Substitutions in a minibinder against a PWI domain-containing protein

The target was a PWI domain-containing protein from Enterobacteriaceae.

Target sequence: MKQTSAEEFIEIWNRQKKKEGDAIQQAAPSMIPNILGKAVVTLISQNQQLTTESLINYLEDQLQRTQGNLLESWNQTALQFLKDSASPK

Starting binder: MSPAEDTLLALAFSAIKGVIAIEDGDSEATIQGYIRRIAAYIDILEANNAPKDIRDMGKRIHRVWAKLAQ

Computed backbone of the complex, before any changes:
């Protein structure tokens, strides 16, 4: 139980954390309107122009600010959606 | 999040689709469709007595968007 039980607990914990991360990633497409809507409200509140370029710049900044937390994957998904929608490279 | 905030964010998302349509050179009919959709969301905010700051932001987004569409 000592070492084996601790290893078993860590493995279960890691599996649960991966499961949570997968669920957050699976929800990311449904969060795109929320993320992009907040981007628009923020840009307008700051008196910035509303363009595809300004939205991409905002989301790239949000990605940097949310590195390592739950919002990073949602911001990345919203950023990719916007890049794909505006002008497929 | 509150229903008023949900409505404002849907309004803002419609504005993004409108910006993309303008930048892509889509038809005037398509662009005007997004303007009408934004206006419809503003009407919903008013009918539901949304907080004033939310209603004002919706109107501001609509005004900015309407200028871009001209």
């Amino acid at each position: 139980m000592k070492q084996t039980s601790a290893e078993e607990f860590i493995e279960i914990w890691n599996r649960q954390k991966k499961k949570e991360g997968d669920a957050i990633q699976q929800a990311a497409p449904s969060m795109i309107p929320n993320i992009l809507g907040k981007a628009v409200v923020t840009l307008i509140s700051q008196n910035q122009q509303l363009t595809t370029e300004s939205l991409i710049n905002y989301l790239e900044d949000q990605l940097q600010r949310t590195q390592g937390n739950l919002l990073e994957s949602w911001n990345q998904t919203a950023l990719q959606f916007l890049k794909d929608s505006a002008s497929p490279k | 999040m509150s229903p008023a905030e949900d409505t404002l964010l849907a309004l803002a998302f419609s504005a993004i689709k409108g910006v993309i349509a303008i930048e892509d050179g889509d038809s005037e009919a398509t662009i005007q469709g997004y303007i009408r959709r934004i206006a419809a969301y503003i009407d919903i905010l008013e009918a539901n007595n949304a907080p004033k700051d939310i209603r004002d932001m919706g109107k501001r987004i609509h005004r900015v968007w309407a200028k871009l569409a001209q």

Every structure and effect on binding described here came from computation, not experiment.

1. I20->S replaced an isoleucine in the binder's first helix that rested against target S85. This mutant was predicted to underperform the starting design, which remained the current lead. It could not be placed reliably on the target, but a small, polar serine probably gave up useful nonpolar surface.

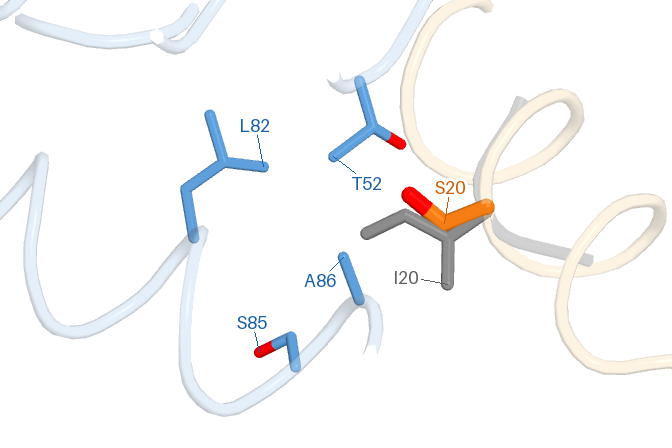
I20->S overlaid on the lead's pose near target T52, L82, S85 and A86, with the old side chain gray, the new one orange and target residues blue. These views use one predicted model apiece and draw its polar contacts as dashes; the text goes by what most predictions agree on, which may be fewer bonds.

2. L68->Y changed a leucine in the binder's third helix that grazed target L50. Per the model, the substitution probably lowered affinity. No dependable bound structure emerged, so poor accommodation of the bulky ring was only a possible explanation.

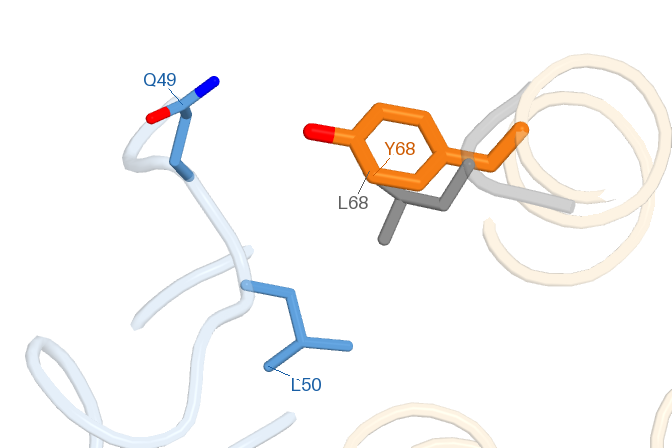
L68->Y overlaid on the lead's pose near target Q49 and L50.

3. E23->P removed a first-helix glutamate that lay against target T52 and hydrogen-bonded to its backbone and side chain. For this mutant, the predicted strength of binding shrank. Its placement was uncertain, but proline cannot reproduce those bonds and tends to disrupt helices, and either could have mattered.

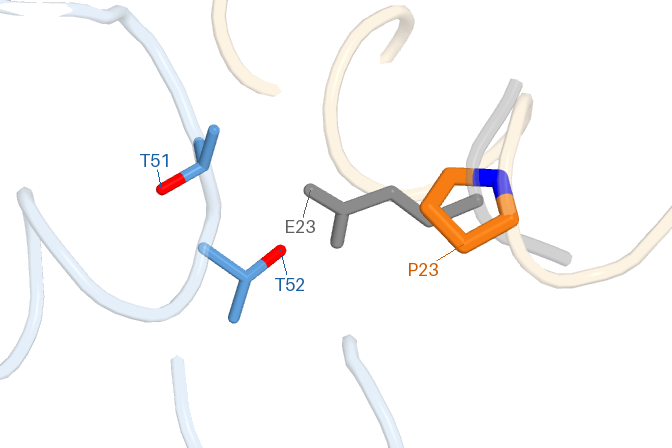
E23->P overlaid on the lead's pose near target T51 and T52.

4. I16->A shortened a first-helix side chain that pressed against target L36, V40 and L55. The binder bearing it was predicted to outperform the current lead by a wide margin, and took its place. Alanine only brushed V40 and L55, while binder I20 gained contact with target L82. Isoleucine had probably been too bulky to let the helix settle: a residue can touch many neighbors because it is crowded.

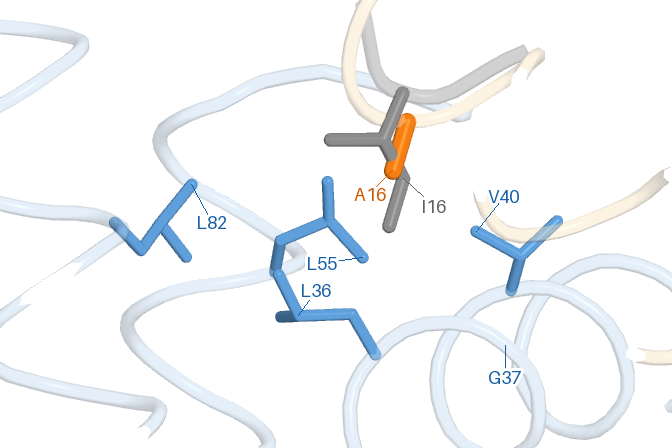
I16->A with target L36, G37, V40, L55 and L82.

5. L9->F exchanged a first-helix leucine lying across target N34, G37 and K38. According to the model, this probably reduced affinity. Phenylalanine kept K38 and reached target V41 but left N34 and G37, suggesting that leucine fitted better into the space beside the glycine.

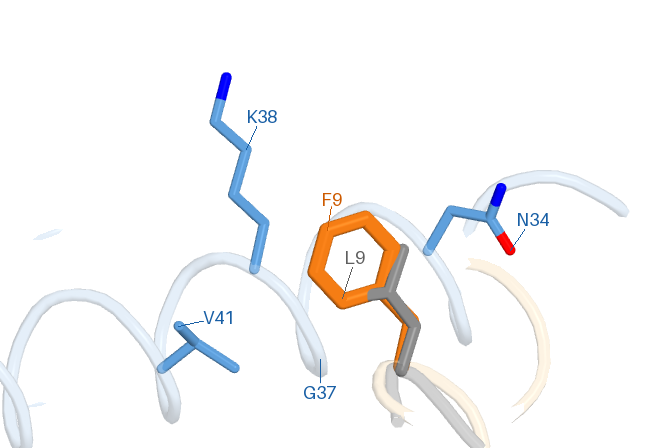
L9->F with target N34, G37, K38 and V41.

6. V19->M lengthened a first-helix residue that met target L50 and T51. Computed binding weakened. Methionine additionally reached target T52 and L55, and binder D24 gained a hydrogen bond to the backbone of target S87. However, binder E23 lost its packing against T52, as did binder I61 against target V40, so the longer chain may have disturbed a better fit.

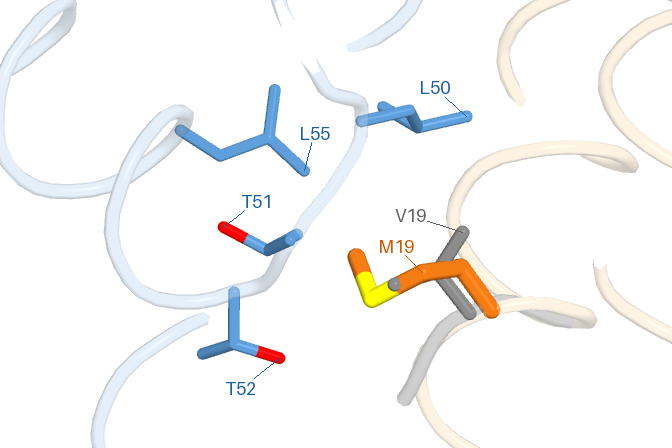
V19->M with target L50, T51, T52 and L55.

7. F13->Y added a hydroxyl to a first-helix ring nestled among target I32, P33, L36 and F81. The mutant was predicted to perform like the current lead and was not kept. Tyrosine held only P33 and L36, so an aromatic ring against those two apparently sufficed.

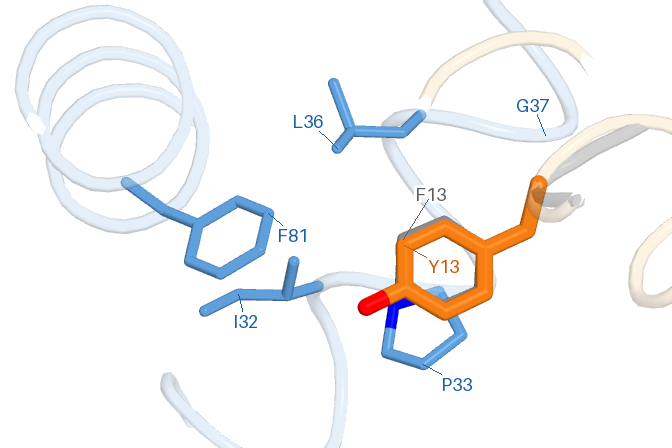
F13->Y with target I32, P33, L36, G37 and F81.

8. D24->N neutralized a first-helix aspartate that skimmed target S85 and A86. Per the model, the substitution probably boosted affinity, and it joined I16->A in the current lead. Asparagine hydrogen-bonded to the backbone of S85. Its amide can donate a hydrogen to a backbone carbonyl, which charged aspartate cannot, and this likely explained the gain.

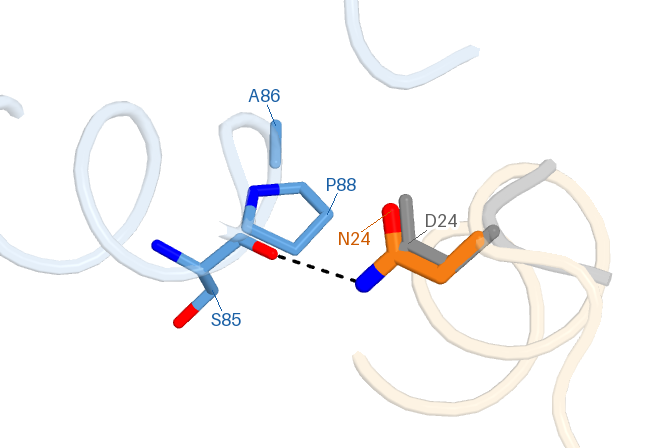
D24->N with target S85, A86 and P88.

9. M57->Y replaced a third-helix methionine spanning target V41, I44 and S45. For this mutant, the expected strength of binding fell. Tyrosine retained V41 and S45 but lost I44, probably because a rigid ring followed this surface less closely than a flexible chain.

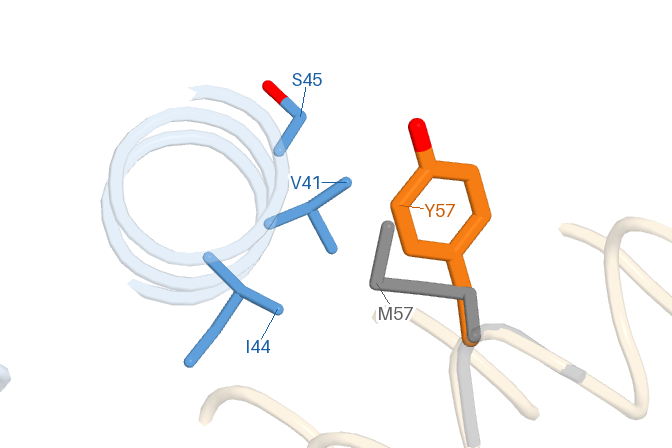
M57->Y with target V41, I44 and S45.

10. A12->G removed a first-helix methyl group that sat against target G37 and V40. The resulting binder roughly matched the current lead in the prediction, and alanine stayed. Glycine made only faint contact with target L36, G37 and V40, and binder M57 lost target V41. The methyl group seemed to contribute little overall.

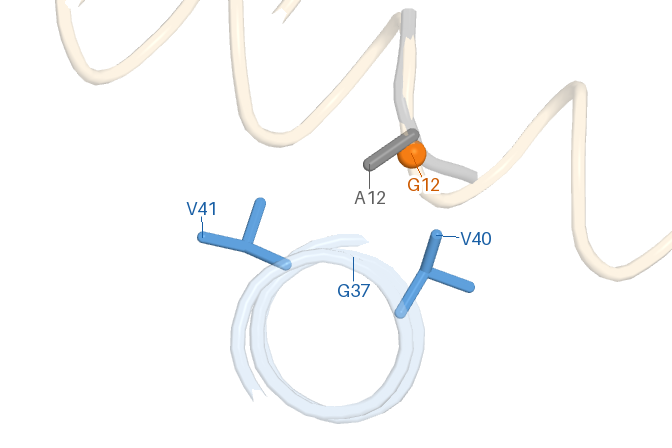
A12->G with target G37, V40 and V41.

11. L68->K put a charge in place of the third-helix leucine, which by now leaned on target L50. In the model, this probably did not alter affinity, and it was not adopted. Lysine hydrogen-bonded to the backbone of L50, perhaps trading nonpolar contact for a polar one of similar worth.

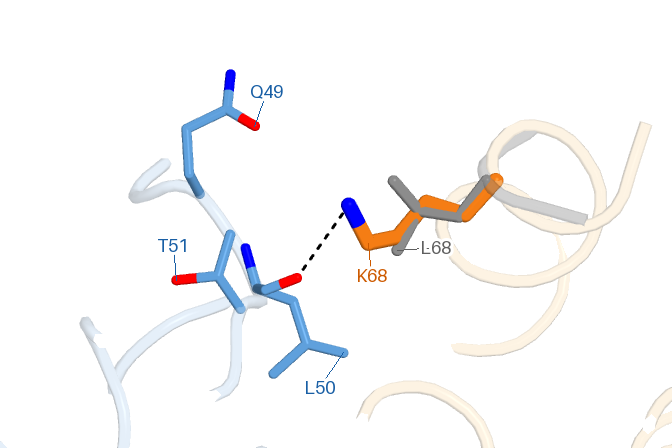
L68->K with target Q49, L50 and T51.

12. F13->W enlarged the first-helix ring that contacted target I32, P33, L36 and F81. Predicted binding strength persisted, and the current lead was unchanged. Tryptophan touched the same residues, suggesting that the site had room for a larger aromatic group but offered it nothing extra.

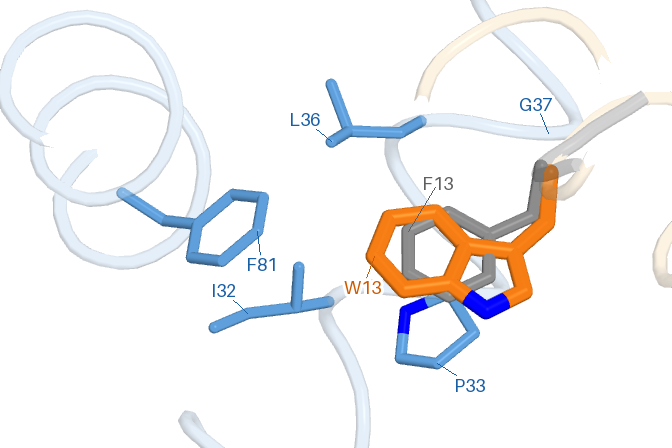
F13->W with target I32, P33, L36, G37 and F81.

13. W65->V replaced a third-helix tryptophan that scarcely reached target L50. The mutant was predicted to outperform the current lead and succeeded it. Valine also made little contact with L50, but neighboring binder V64 now settled against that residue. The benefit was probably indirect, with reduced bulk letting the helix sit more snugly.

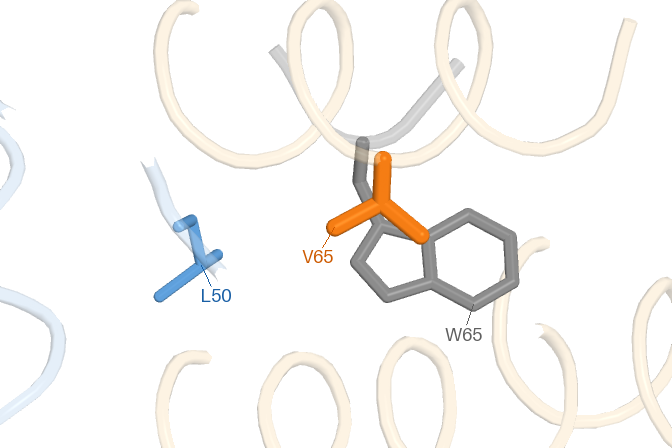
W65->V with target L50.

14. A66->E introduced an acid at a third-helix position with no lasting target contact. Per the model, affinity probably stayed the same, and the substitution was left out. Glutamate found no steady partner either, as expected for a position outside the interface.

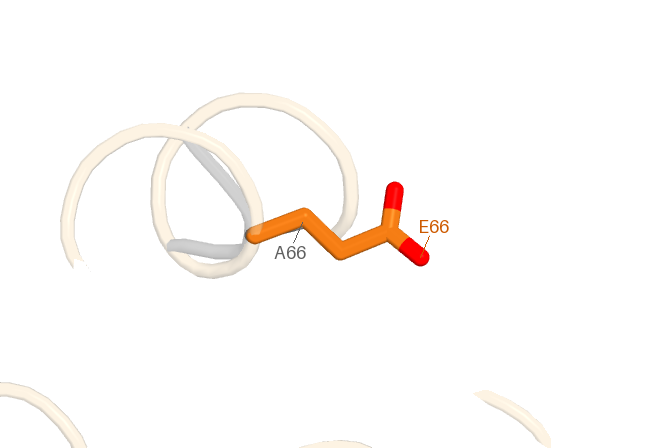
A66->E, with no target residue near enough to draw.

15. F13->L removed the first-helix ring, then resting on target P33, L36 and F81. For this mutant, modelled binding strength shrank. Leucine kept P33 and L36 but lost F81. Tyrosine had also lost F81 without a predicted penalty, although in an earlier lead, so the missing broad aromatic face was a likelier cause than that contact alone.

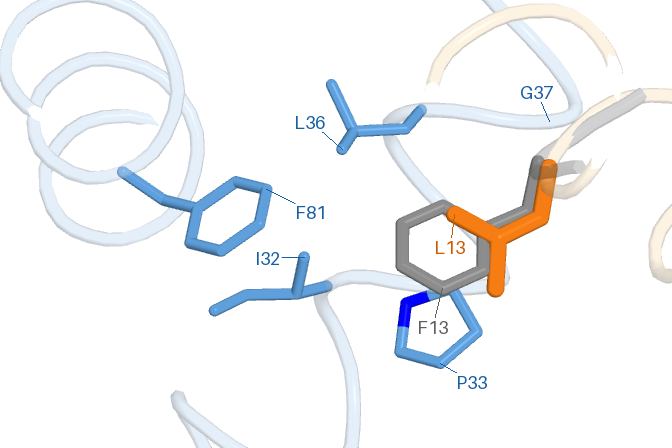
F13->L with target I32, P33, L36, G37 and F81.

16. R60->V replaced a third-helix arginine that lay along target I44 and hydrogen-bonded to its backbone and to target N47. This binder was predicted to perform like the current lead, which kept arginine. Valine still met I44, but the hydrogen bonds vanished and binder I61 lost its I44 contact. Those bonds may have added little because water competes for exposed polar groups.

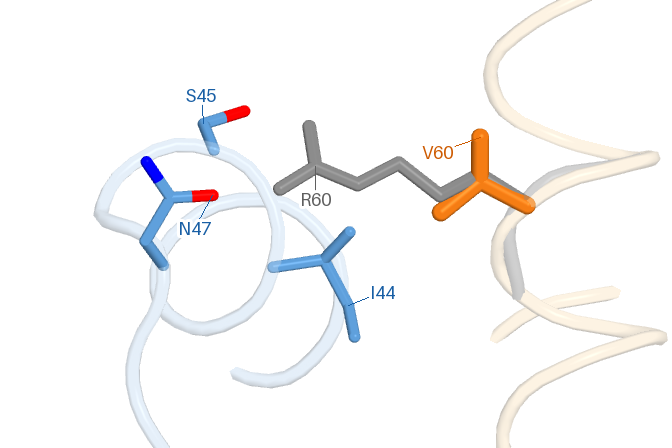
R60->V with target I44, S45 and N47.

17. A12->H placed a ring where the first-helix alanine faced target G37 and V40. According to the model, this probably lowered affinity sharply. No trustworthy bound arrangement was obtained. Since glycine had been tolerated, histidine was most likely too large for a spot where the binder and target helices ran close together.

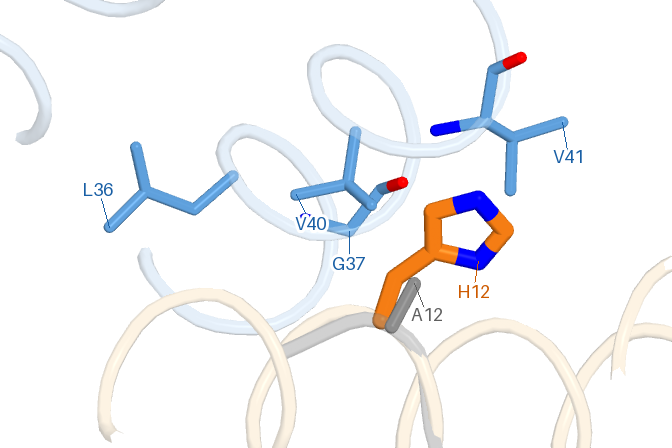
A12->H overlaid on the lead's pose near target L36, G37, V40 and V41.

18. E23->D shortened the first-helix glutamate that touched and hydrogen-bonded to target T52. Computed binding strength held steady, and glutamate was retained. Aspartate preserved the packing and the bonds to both backbone and side chain, suggesting that the carboxylate mattered more than chain length.

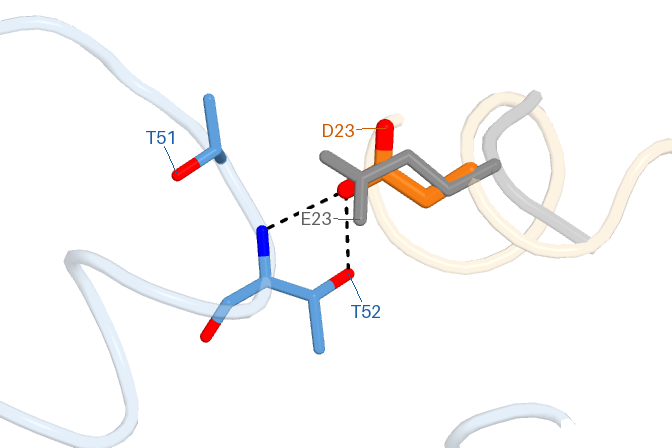
E23->D with target T51 and T52.

The best design overall carried I16->A + D24->N + W65->V. It was predicted to bind far better than the starting design, and its interface was modelled with confidence.

Final binder: MSPAEDTLLALAFSAAKGVIAIENGDSEATIQGYIRRIAAYIDILEANNAPKDIRDMGKRIHRVVAKLAQ

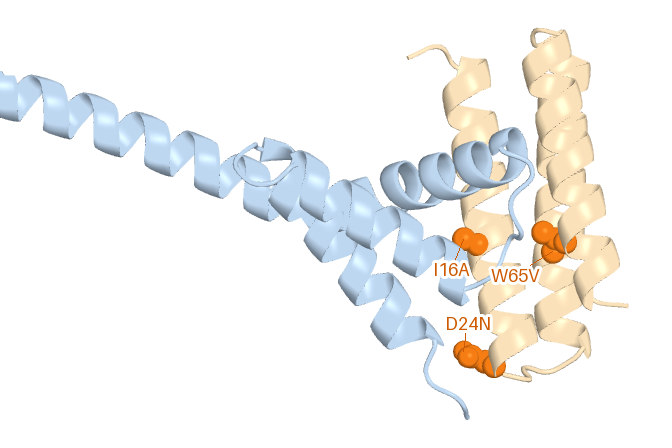
The final complex, with the target pale blue, the binder pale orange and the side chains of I16->A + D24->N + W65->V as orange spheres.

The predictions favored a binder whose first helix lay close against target L36, G37 and V40. That meant small residues at binder positions 12 (alanine or glycine) and 16 (alanine), flanked by leucine at 9, an aromatic ring at 13, compact valine at 19 and nonpolar isoleucine at 20. Farther along the helix, they favored a carboxylate at 23 for target T52 and an amide at 24 for the backbone of target S85. In the final model, binder N24 also bonded to the backbone of target S87, and binder loop residue D26 formed a salt bridge with target K89, though position 26 was never varied.

On the binder's third helix, flexible M57 and the unvaried I61 and V64 covered target V40, V41, I44 and L50. The predictions preferred valine to tryptophan at binder position 65, and tolerated valine at 60, glutamate at 66 and lysine at 68. They disfavored bulk at 12 and 16 most strongly, and also phenylalanine at 9, leucine at 13, methionine at 19, serine at 20, proline at 23 and tyrosine at 57 or 68.